Substitutions in a minibinder against an Actinomycetes SDR family oxidoreductase

The target was an SDR family NAD(P)-dependent oxidoreductase from Actinomycetes.

Target sequence: MGRVAGKVVVVTGGARGQGAAEVEALAREGATVLATDVLDAEGHALAGRLAADGLQVSYLPLDVRDRQAWDALAAYLEEHHGRVDALVNNAGVAARDRIPDVDPQAWQRTFDINVTGPLHGIQALVPLMRAGASIVNVCSAPS

Starting minibinder sequence: MIIEFELLGDIPIIFIIDDDDDDDDDLKFKPSLYDVDGKEILELVLYNKKTGEKRSKEVVISR

Co-folded model of the target and the binder:
Amino acid sequence: MGRVAGKVVVVTGGARGQGAAEVEALAREGATVLATDVLDAEGHALAGRLAADGLQVSYLPLDVRDRQAWDALAAYLEEHHGRVDALVNNAGVAARDRIPDVDPQAWQRTFDINVTGPLHGIQALVPLMRAGASIVNVCSAPS
Amino acid sequence: MIIEFELLGDIPIIFIIDDDDDDDDDLKFKPSLYDVDGKEILELVLYNKKTGEKRSKEVVISR
């Protein structure tokens, strides 16, 4: 009964926390889920555990700031699935950390992850999306 | 919680902006999608309310 049954879903920041919960929930509703993160040990462990439960979950490393990595992900999705039905841009650094100073490098990293990353993902994956697809951006996520 | 969305053709781009309770707000996101000469342009603006800094990025979305 899942509205996502048979759908191909990409989740960034999917190795832990809210992202991992989203990955598991989507997969249990019948989606094929590609979880991505930079936390490779946690991501591989999650995908292995959910696959052992019979769910369709894969993990690929992705630093959302890296446009070439997004392009490689798009090529992988085209080759293995031919489409993307949803992109969940969940990776981010939390506003709750109160970026307390004006360190330009810290501000740049926050911008690159929270803004540039989702934009890269949208640009890279929209060509694989059809009517009925959607893009969800989780803003102000913790961590 | 604020939900905003932009519509790229028939693909919704949904922004879930979680304003945790009362607290706040060091960062705010503002999306805009608009058409210039047949090109769809998505802009995201990030505001830092503590420092007053504001930065944005625009990208062209091609199908």

All structures and changes in binding described here were computed, and none was measured.

Trial 1 put glutamate in place of the binder's Arg55, and predicted binding was greatly reduced. On its binder strand, the arginine had lain against Trp107 and Phe111 of a target helix and hydrogen-bonded to target Gln108. The variant could not be placed reliably on the target. A shorter, negative side chain probably suited the aromatic faces less well than arginine's long stem and flat, positive tip. The starting design remained the parent sequence.

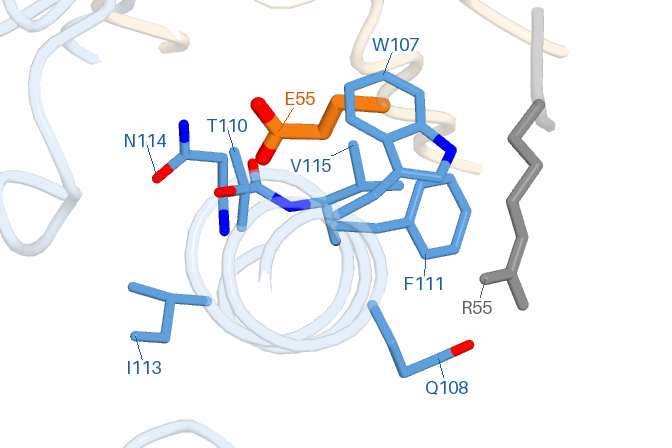
Glutamate (orange) in place of Arg55 (gray), overlaid on the parent's pose, with target residues in blue, including Trp107, Gln108 and Phe111. Only one of the repeated predictions is pictured each time, with dashes for its possible hydrogen bonds; the text counts only contacts that most of the models share.

In trial 2, with methionine in place of the binder's Leu46, the modelled interface improved. Leucine at this strand position had touched target Trp107, Phe111 and Val115. Methionine kept all three and also reached Thr110, while binder Phe29 gained a contact with target Val115. A longer, flexible, unbranched side chain seemed to fit this largely hydrophobic helix face more closely. This variant became the parent sequence.

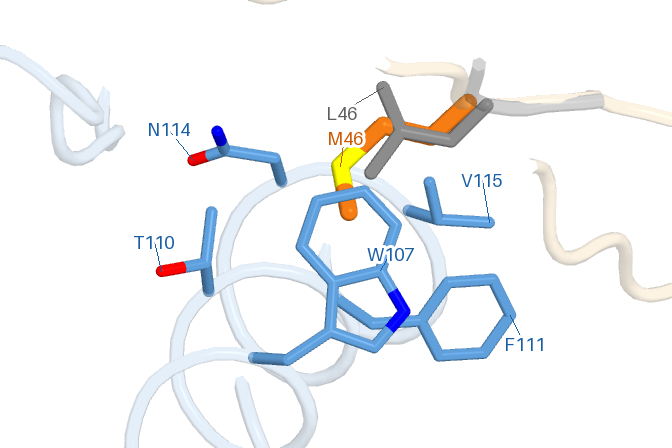
Methionine in place of Leu46, with target Trp107, Thr110, Phe111 and Val115.

Trial 3 combined tyrosine in place of Ile14, serine in place of Thr51 and glutamine in place of Ile61 in the binder. The set was computed to be highly unfavorable and was dropped. Ile14 had formed backbone hydrogen bonds with Ile135 and Asn137 of a target strand and rested against Val136. In the binder's loops, Thr51 had grazed target Asp101, and Ile61 had covered target Ile122 and Val126. Added bulk at 14 or polarity at 61 could have mattered, but no dependable pose emerged and the effects could not be separated.

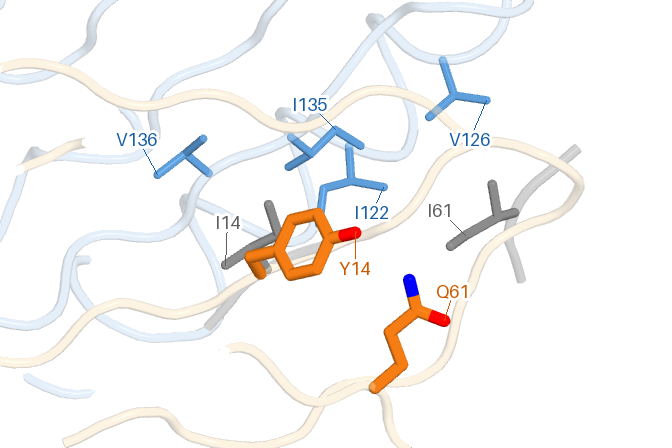
Tyrosine in place of Ile14 and glutamine in place of Ile61, with target Ile122, Val126, Ile135 and Val136.

With isoleucine in place of the binder's Met46 in trial 4, the modelled interface deteriorated sharply. Methionine's contacts with target Trp107, Thr110, Phe111 and Val115 gave way to an uncertain pose. Because leucine had been tolerated here, hydrophobicity alone was apparently insufficient, and isoleucine's branch next to the backbone may have fitted poorly. Met46 was kept.

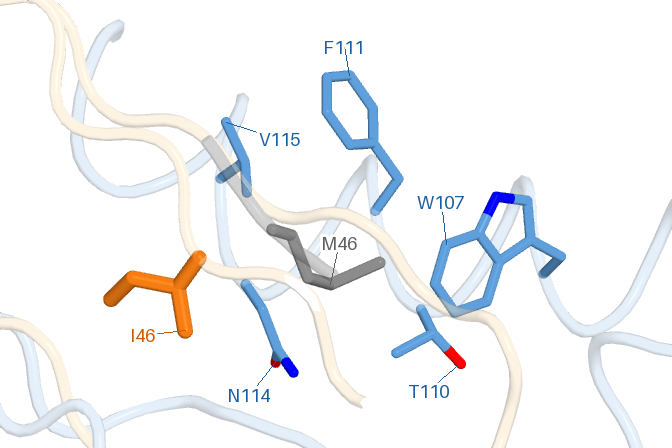
Isoleucine in place of Met46, overlaid on the parent's pose beside target Trp107, Thr110, Phe111 and Val115.

Trial 5 gave the binder isoleucine in place of Leu8, alanine in place of Asp10 and tyrosine in place of Phe15. Predicted binding fell steeply, and the parent sequence stood. Leu8, in a loop, had touched target Val126. Along the pairing strand, Asp10 had met target Ala131, and Phe15 had lain against target Asn137 and Cys139. Even these modest changes left no reliable pose, and none could be singled out as the cause.

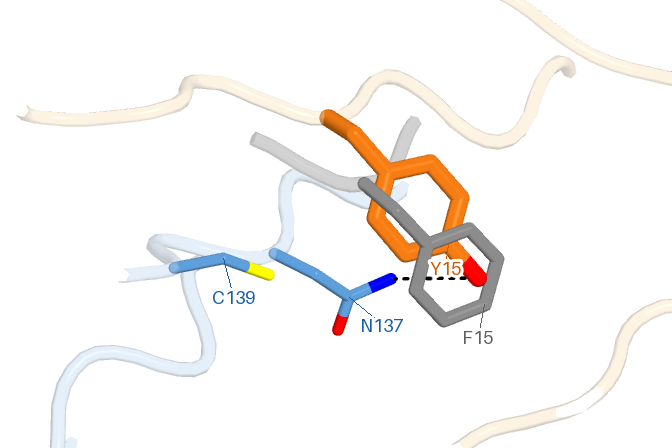
Tyrosine in place of Phe15, with target Asn137 and Cys139.

Trial 6 tested glutamate in place of the binder's Arg55 on the parent sequence carrying Met46. It was computed to be strongly unfavorable and was discarded. Here the arginine had hydrogen-bonded to target Gln108 and leaned on Phe111, whereas the variant's placement was uncertain. Matching outcomes in two backgrounds suggested that glutamate could not fill this combined polar and packing role.

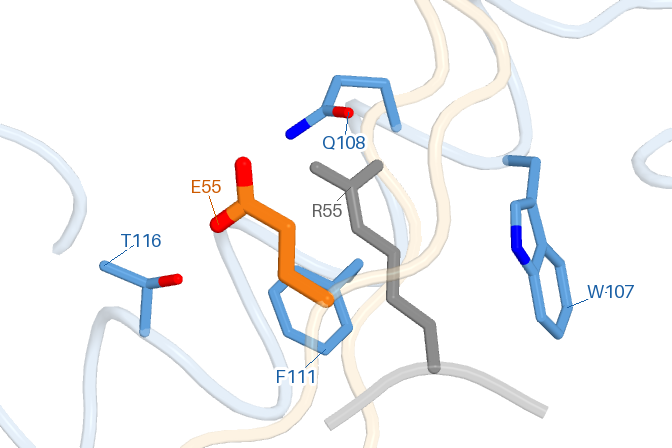
Glutamate in place of Arg55, overlaid on the parent's pose near target Trp107, Gln108 and Phe111.

In trial 7 the binder received glutamine in place of Ile14, leucine in place of Phe29 and histidine in place of Leu42. The modelled interface deteriorated badly, so none was retained. These strand residues had covered different patches: Ile14 lay on target Val136, Phe29 spanned target Asn114, Val115 and Cys139, and Leu42 met target Leu119. Making two hydrophobic contacts polar while removing a bridging ring plausibly explained the lack of a settled pose, though each share was unknown.

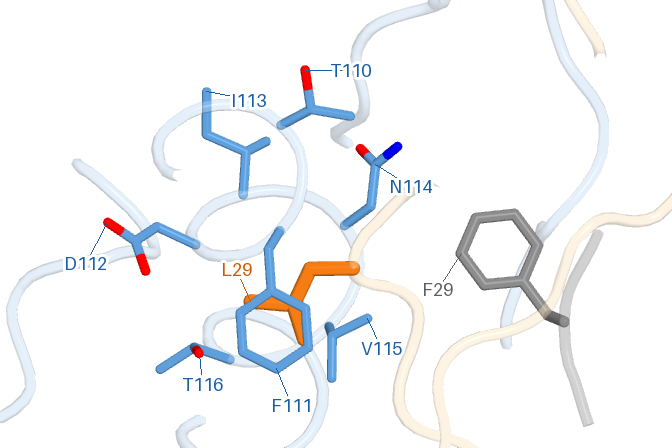
Leucine in place of Phe29, overlaid on the parent's pose near target Asn114 and Val115.

Trial 8 introduced asparagine in place of Asp26, methionine in place of Asn48 and phenylalanine in place of Ile61 in the binder. Predicted binding was much reduced, and the set was dropped. Asp26, in a loop, had only brushed target Ala95, and Asn48, on a strand, had only brushed target Asp101 and Trp107. Ile61 had made firmer contact, with target Ile122 and Val126. A ring there may have been too large, but the variant's pose was too doubtful to tell.

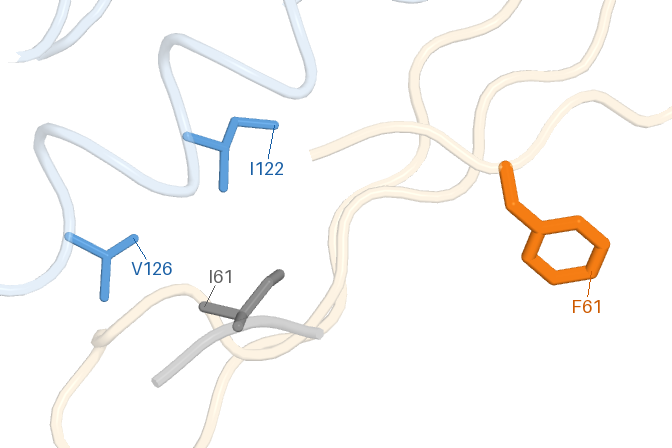
Phenylalanine in place of Ile61, overlaid on the parent's pose beside target Ile122 and Val126.

In trial 9, glutamate in place of the binder's Pro12 left predicted binding essentially unchanged. Proline had touched target Ser134 and formed a backbone hydrogen bond with Ile135. Glutamate gave up the Ser134 contact, kept the bond and added another to the backbone of target Ala133, as its amide NH, absent in proline, would allow. Binder Asp10 also gained a backbone bond to target Gly132. The longer strand pairing may simply have offset the lost packing. The parent sequence kept Pro12.

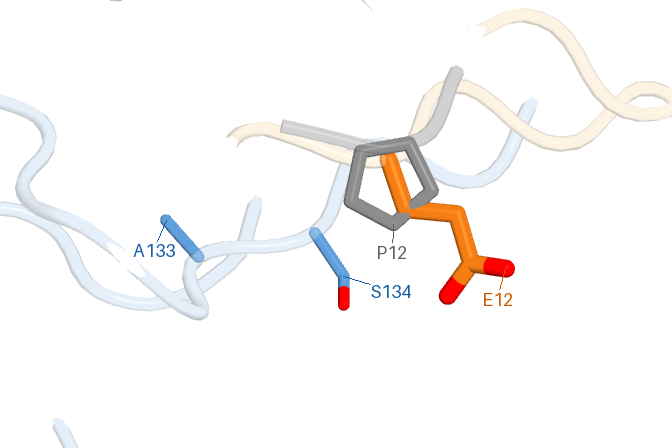
Glutamate in place of Pro12, with target Ala133 and Ser134.

Trial 10 placed histidine in place of Leu8, methionine in place of Ile14 and arginine in place of Leu42 in the binder. Together they were computed to be very unfavorable and were not kept. The original residues had made hydrophobic contacts with target Val126, Val136 and Leu119, respectively. No trustworthy pose remained. A charge beside Leu119 was one possible cause, and the loss of a strand-favoring isoleucine was another.

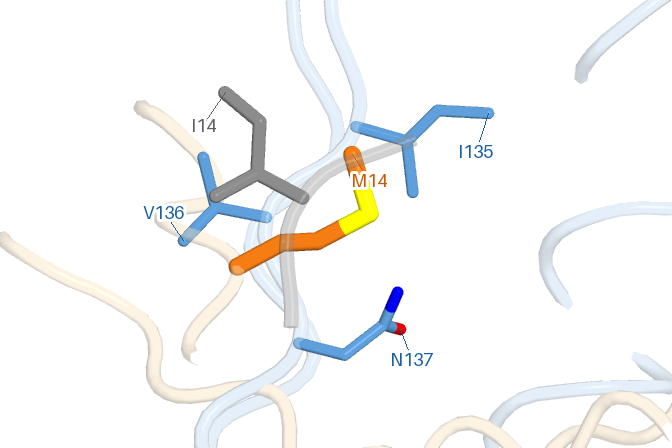
Methionine in place of Ile14, overlaid on the parent's pose along target Ile135, Val136 and Asn137.

For trial 11 the binder carried threonine in place of Asp25, proline in place of Ser56 and phenylalanine in place of Ile61. The modelled interface deteriorated severely, and the parent sequence was retained. Asp25, in a loop, had skimmed target Ala94, Ala95 and Ala141, Ser56 had skimmed target Phe111, and Ile61 had rested on target Ile122 and Val126. Proline could have disrupted the binder strand at 56, but with three substitutions and no clear pose this remained conjecture.

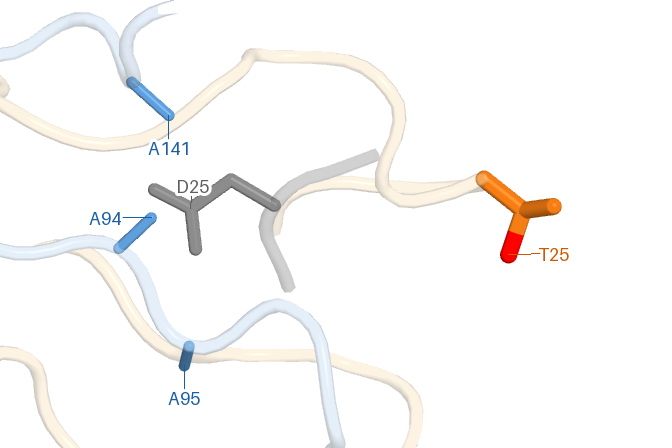
Threonine in place of Asp25, overlaid on the parent's pose near target Ala94, Ala95 and Ala141.

Arginine in place of the binder's Glu53, in trial 12, greatly reduced predicted binding and was not adopted. This strand glutamate had sat near the like charge of target Asp101, so reversing it might have been expected to help. Instead the variant had no reliable placement, a result the contacts did not explain.

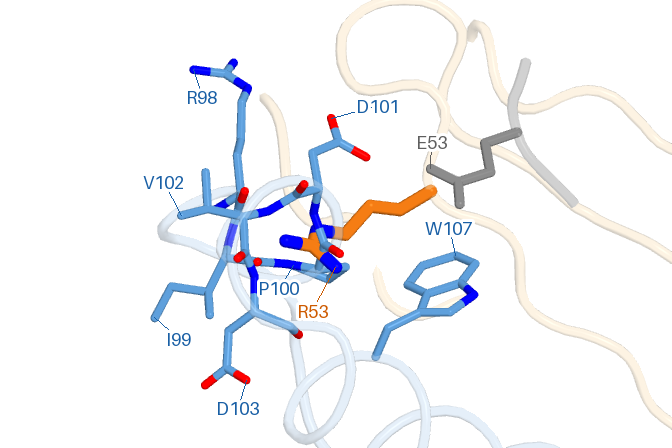
Arginine in place of Glu53, overlaid on the parent's pose near target Arg98, Asp101 and Trp107.

Trial 13 brought tryptophan in place of Pro12, valine in place of Phe29 and glycine in place of Arg55 into the binder. Predicted binding dropped sharply, and all three were discarded. Pro12 had adjoined target Ser134, Phe29 had bridged the target's helix and strand, and Arg55 had engaged target Gln108 and Phe111. Shrinking the latter two probably removed useful surface, although the uncertain pose could not be traced to any one substitution.

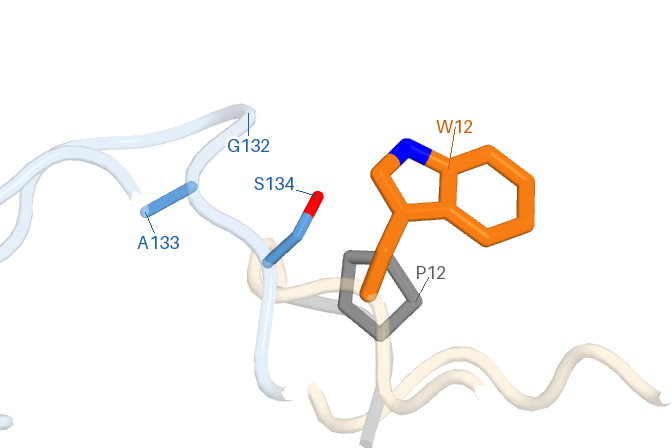
Tryptophan in place of Pro12, with target Gly132, Ala133 and Ser134.

Trial 14, with leucine in place of the binder's Ser56, was computed to be strongly unfavorable, so serine stayed. It had made only glancing contact with target Phe111, and the leucine variant could not be positioned with confidence. So slight a contact did not account for so large an effect.

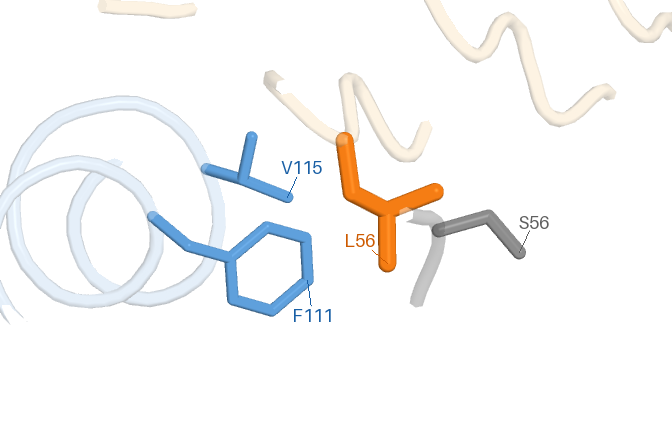
Leucine in place of Ser56, overlaid on the parent's pose near target Phe111 and Val115.

In trial 15 the binder took glutamine in place of Asn48, leucine in place of Arg55 and histidine in place of Lys57. The modelled interface deteriorated heavily, and the set was abandoned. Asn48 had been marginal, but Arg55 had bonded to target Gln108, and Lys57, on the same strand, had stretched across target Phe111, Thr116 and Leu119. Leucine could not supply that hydrogen bond and histidine lacked lysine's reach, either of which might explain why no firm pose was found.

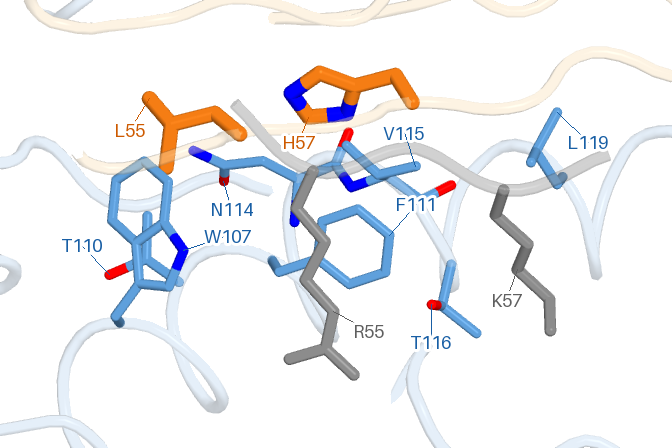
Leucine in place of Arg55 and histidine in place of Lys57, overlaid on the parent's pose along target Trp107, Phe111, Thr116 and Leu119.

Trial 16 used lysine in place of Leu8, glutamate in place of Asp24 and tyrosine in place of Phe29 in the binder. Predicted binding was far lower, and the parent sequence stood. Leu8 had touched target Val126, the loop residue Asp24 had held no lasting contact, and Phe29 had met target Asn114, Val115 and Cys139. Without a dependable pose, the loss could be assigned only to the combination.

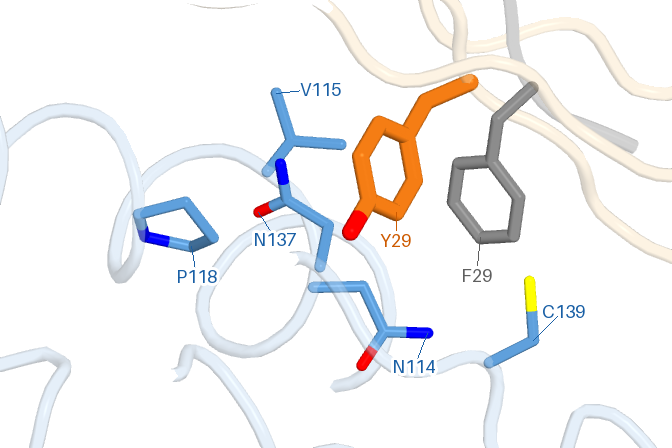
Tyrosine in place of Phe29, with target Asn114, Val115 and Cys139.

Trial 17 gave the binder leucine in place of Ile14, valine in place of Ile16 and tyrosine in place of Leu44. This was computed to be highly unfavorable and was not carried forward. Both isoleucines had paired with the target strand and flanked its Val136, while Leu44, on another strand, had covered target Val115 and Leu119. The variant's pose was unresolved. Altered shape against the strand or crowding against the helix could each have contributed.

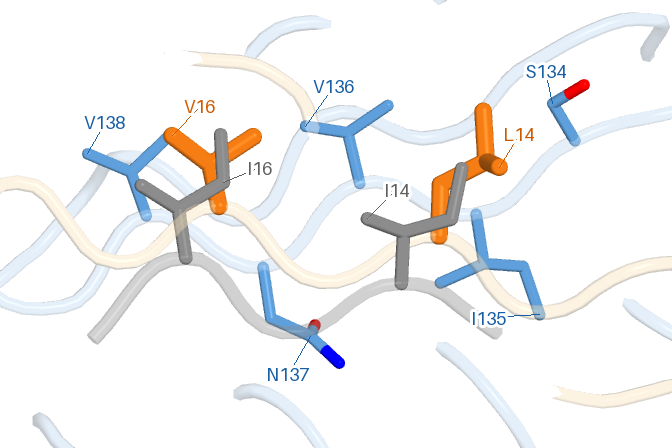
Leucine in place of Ile14 and valine in place of Ile16, along target Ile135 to Val138.

Trial 18 combined glutamine in place of Ile16, tyrosine in place of Phe29 and arginine in place of Lys50 in the binder. Predicted binding improved, and the variant became the parent sequence. Gln16 preserved the contact with target Val136 and the backbone bonds to Asn137 and Cys139. Tyr29 kept the ring's contacts and added a hydrogen bond to target Asn114. Arg50, in a loop, now packed against target Arg98, though their like charges remained close. Elsewhere, binder Ile11 gained target Ser134, while binder Leu8, Pro12 and Leu44 lost target Val126, Ser134 and Leu119, respectively. The new hydrogen bond was a plausible benefit, but no substitution was isolated, and Tyr29 had also been part of the unfavorable set in trial 16.

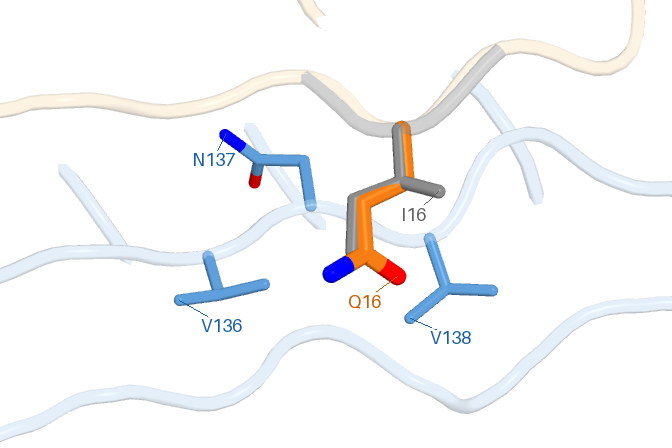
Glutamine in place of Ile16, with target Val136, Asn137 and Val138.

The trial 18 variant, carrying Gln16, Tyr29, Met46 and Arg50, was the best design overall. Its predicted binding was greatly improved over the start, and its interface was modelled with confidence.

Final sequence: MIIEFELLGDIPIIFQIDDDDDDDDDLKYKPSLYDVDGKEILELVMYNKRTGEKRSKEVVISR

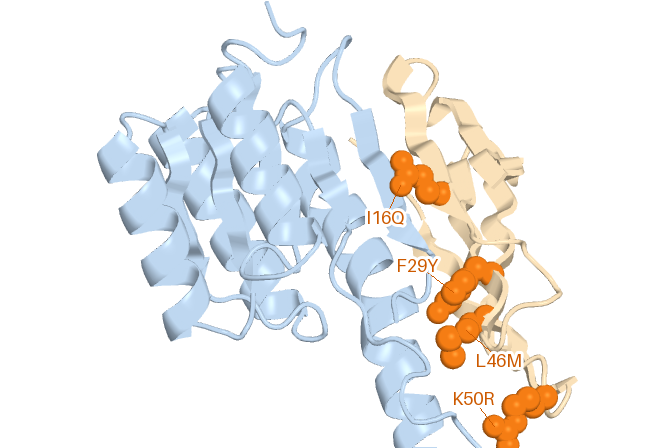
The final complex, with the target in pale blue, the binder in pale orange and side chains differing from the start as orange spheres.

The predictions favored a binder that paired with the target's strand while covering its helical face. Binder positions 12, 14 and 16 supplied backbone hydrogen bonds along target Ile135 to Cys139. Positions 12 and 16 accepted polar side chains, whereas Ile14 was replaced only in unfavorable combinations. Against the helix, the preferred residues were flexible methionine at 46, on target Trp107, Thr110, Phe111 and Val115, and arginine at 55, reaching target Gln108 and Phe111. Less directly supported were an aromatic ring at 29 between helix and strand, a long side chain at 57, and aliphatic residues at 42, 44 and 61 against target Leu119, Val115 and Val126. The clearest substitutions to avoid, each computed to be strongly unfavorable on its own, were isoleucine at 46, arginine at 53, glutamate at 55 and leucine at 56.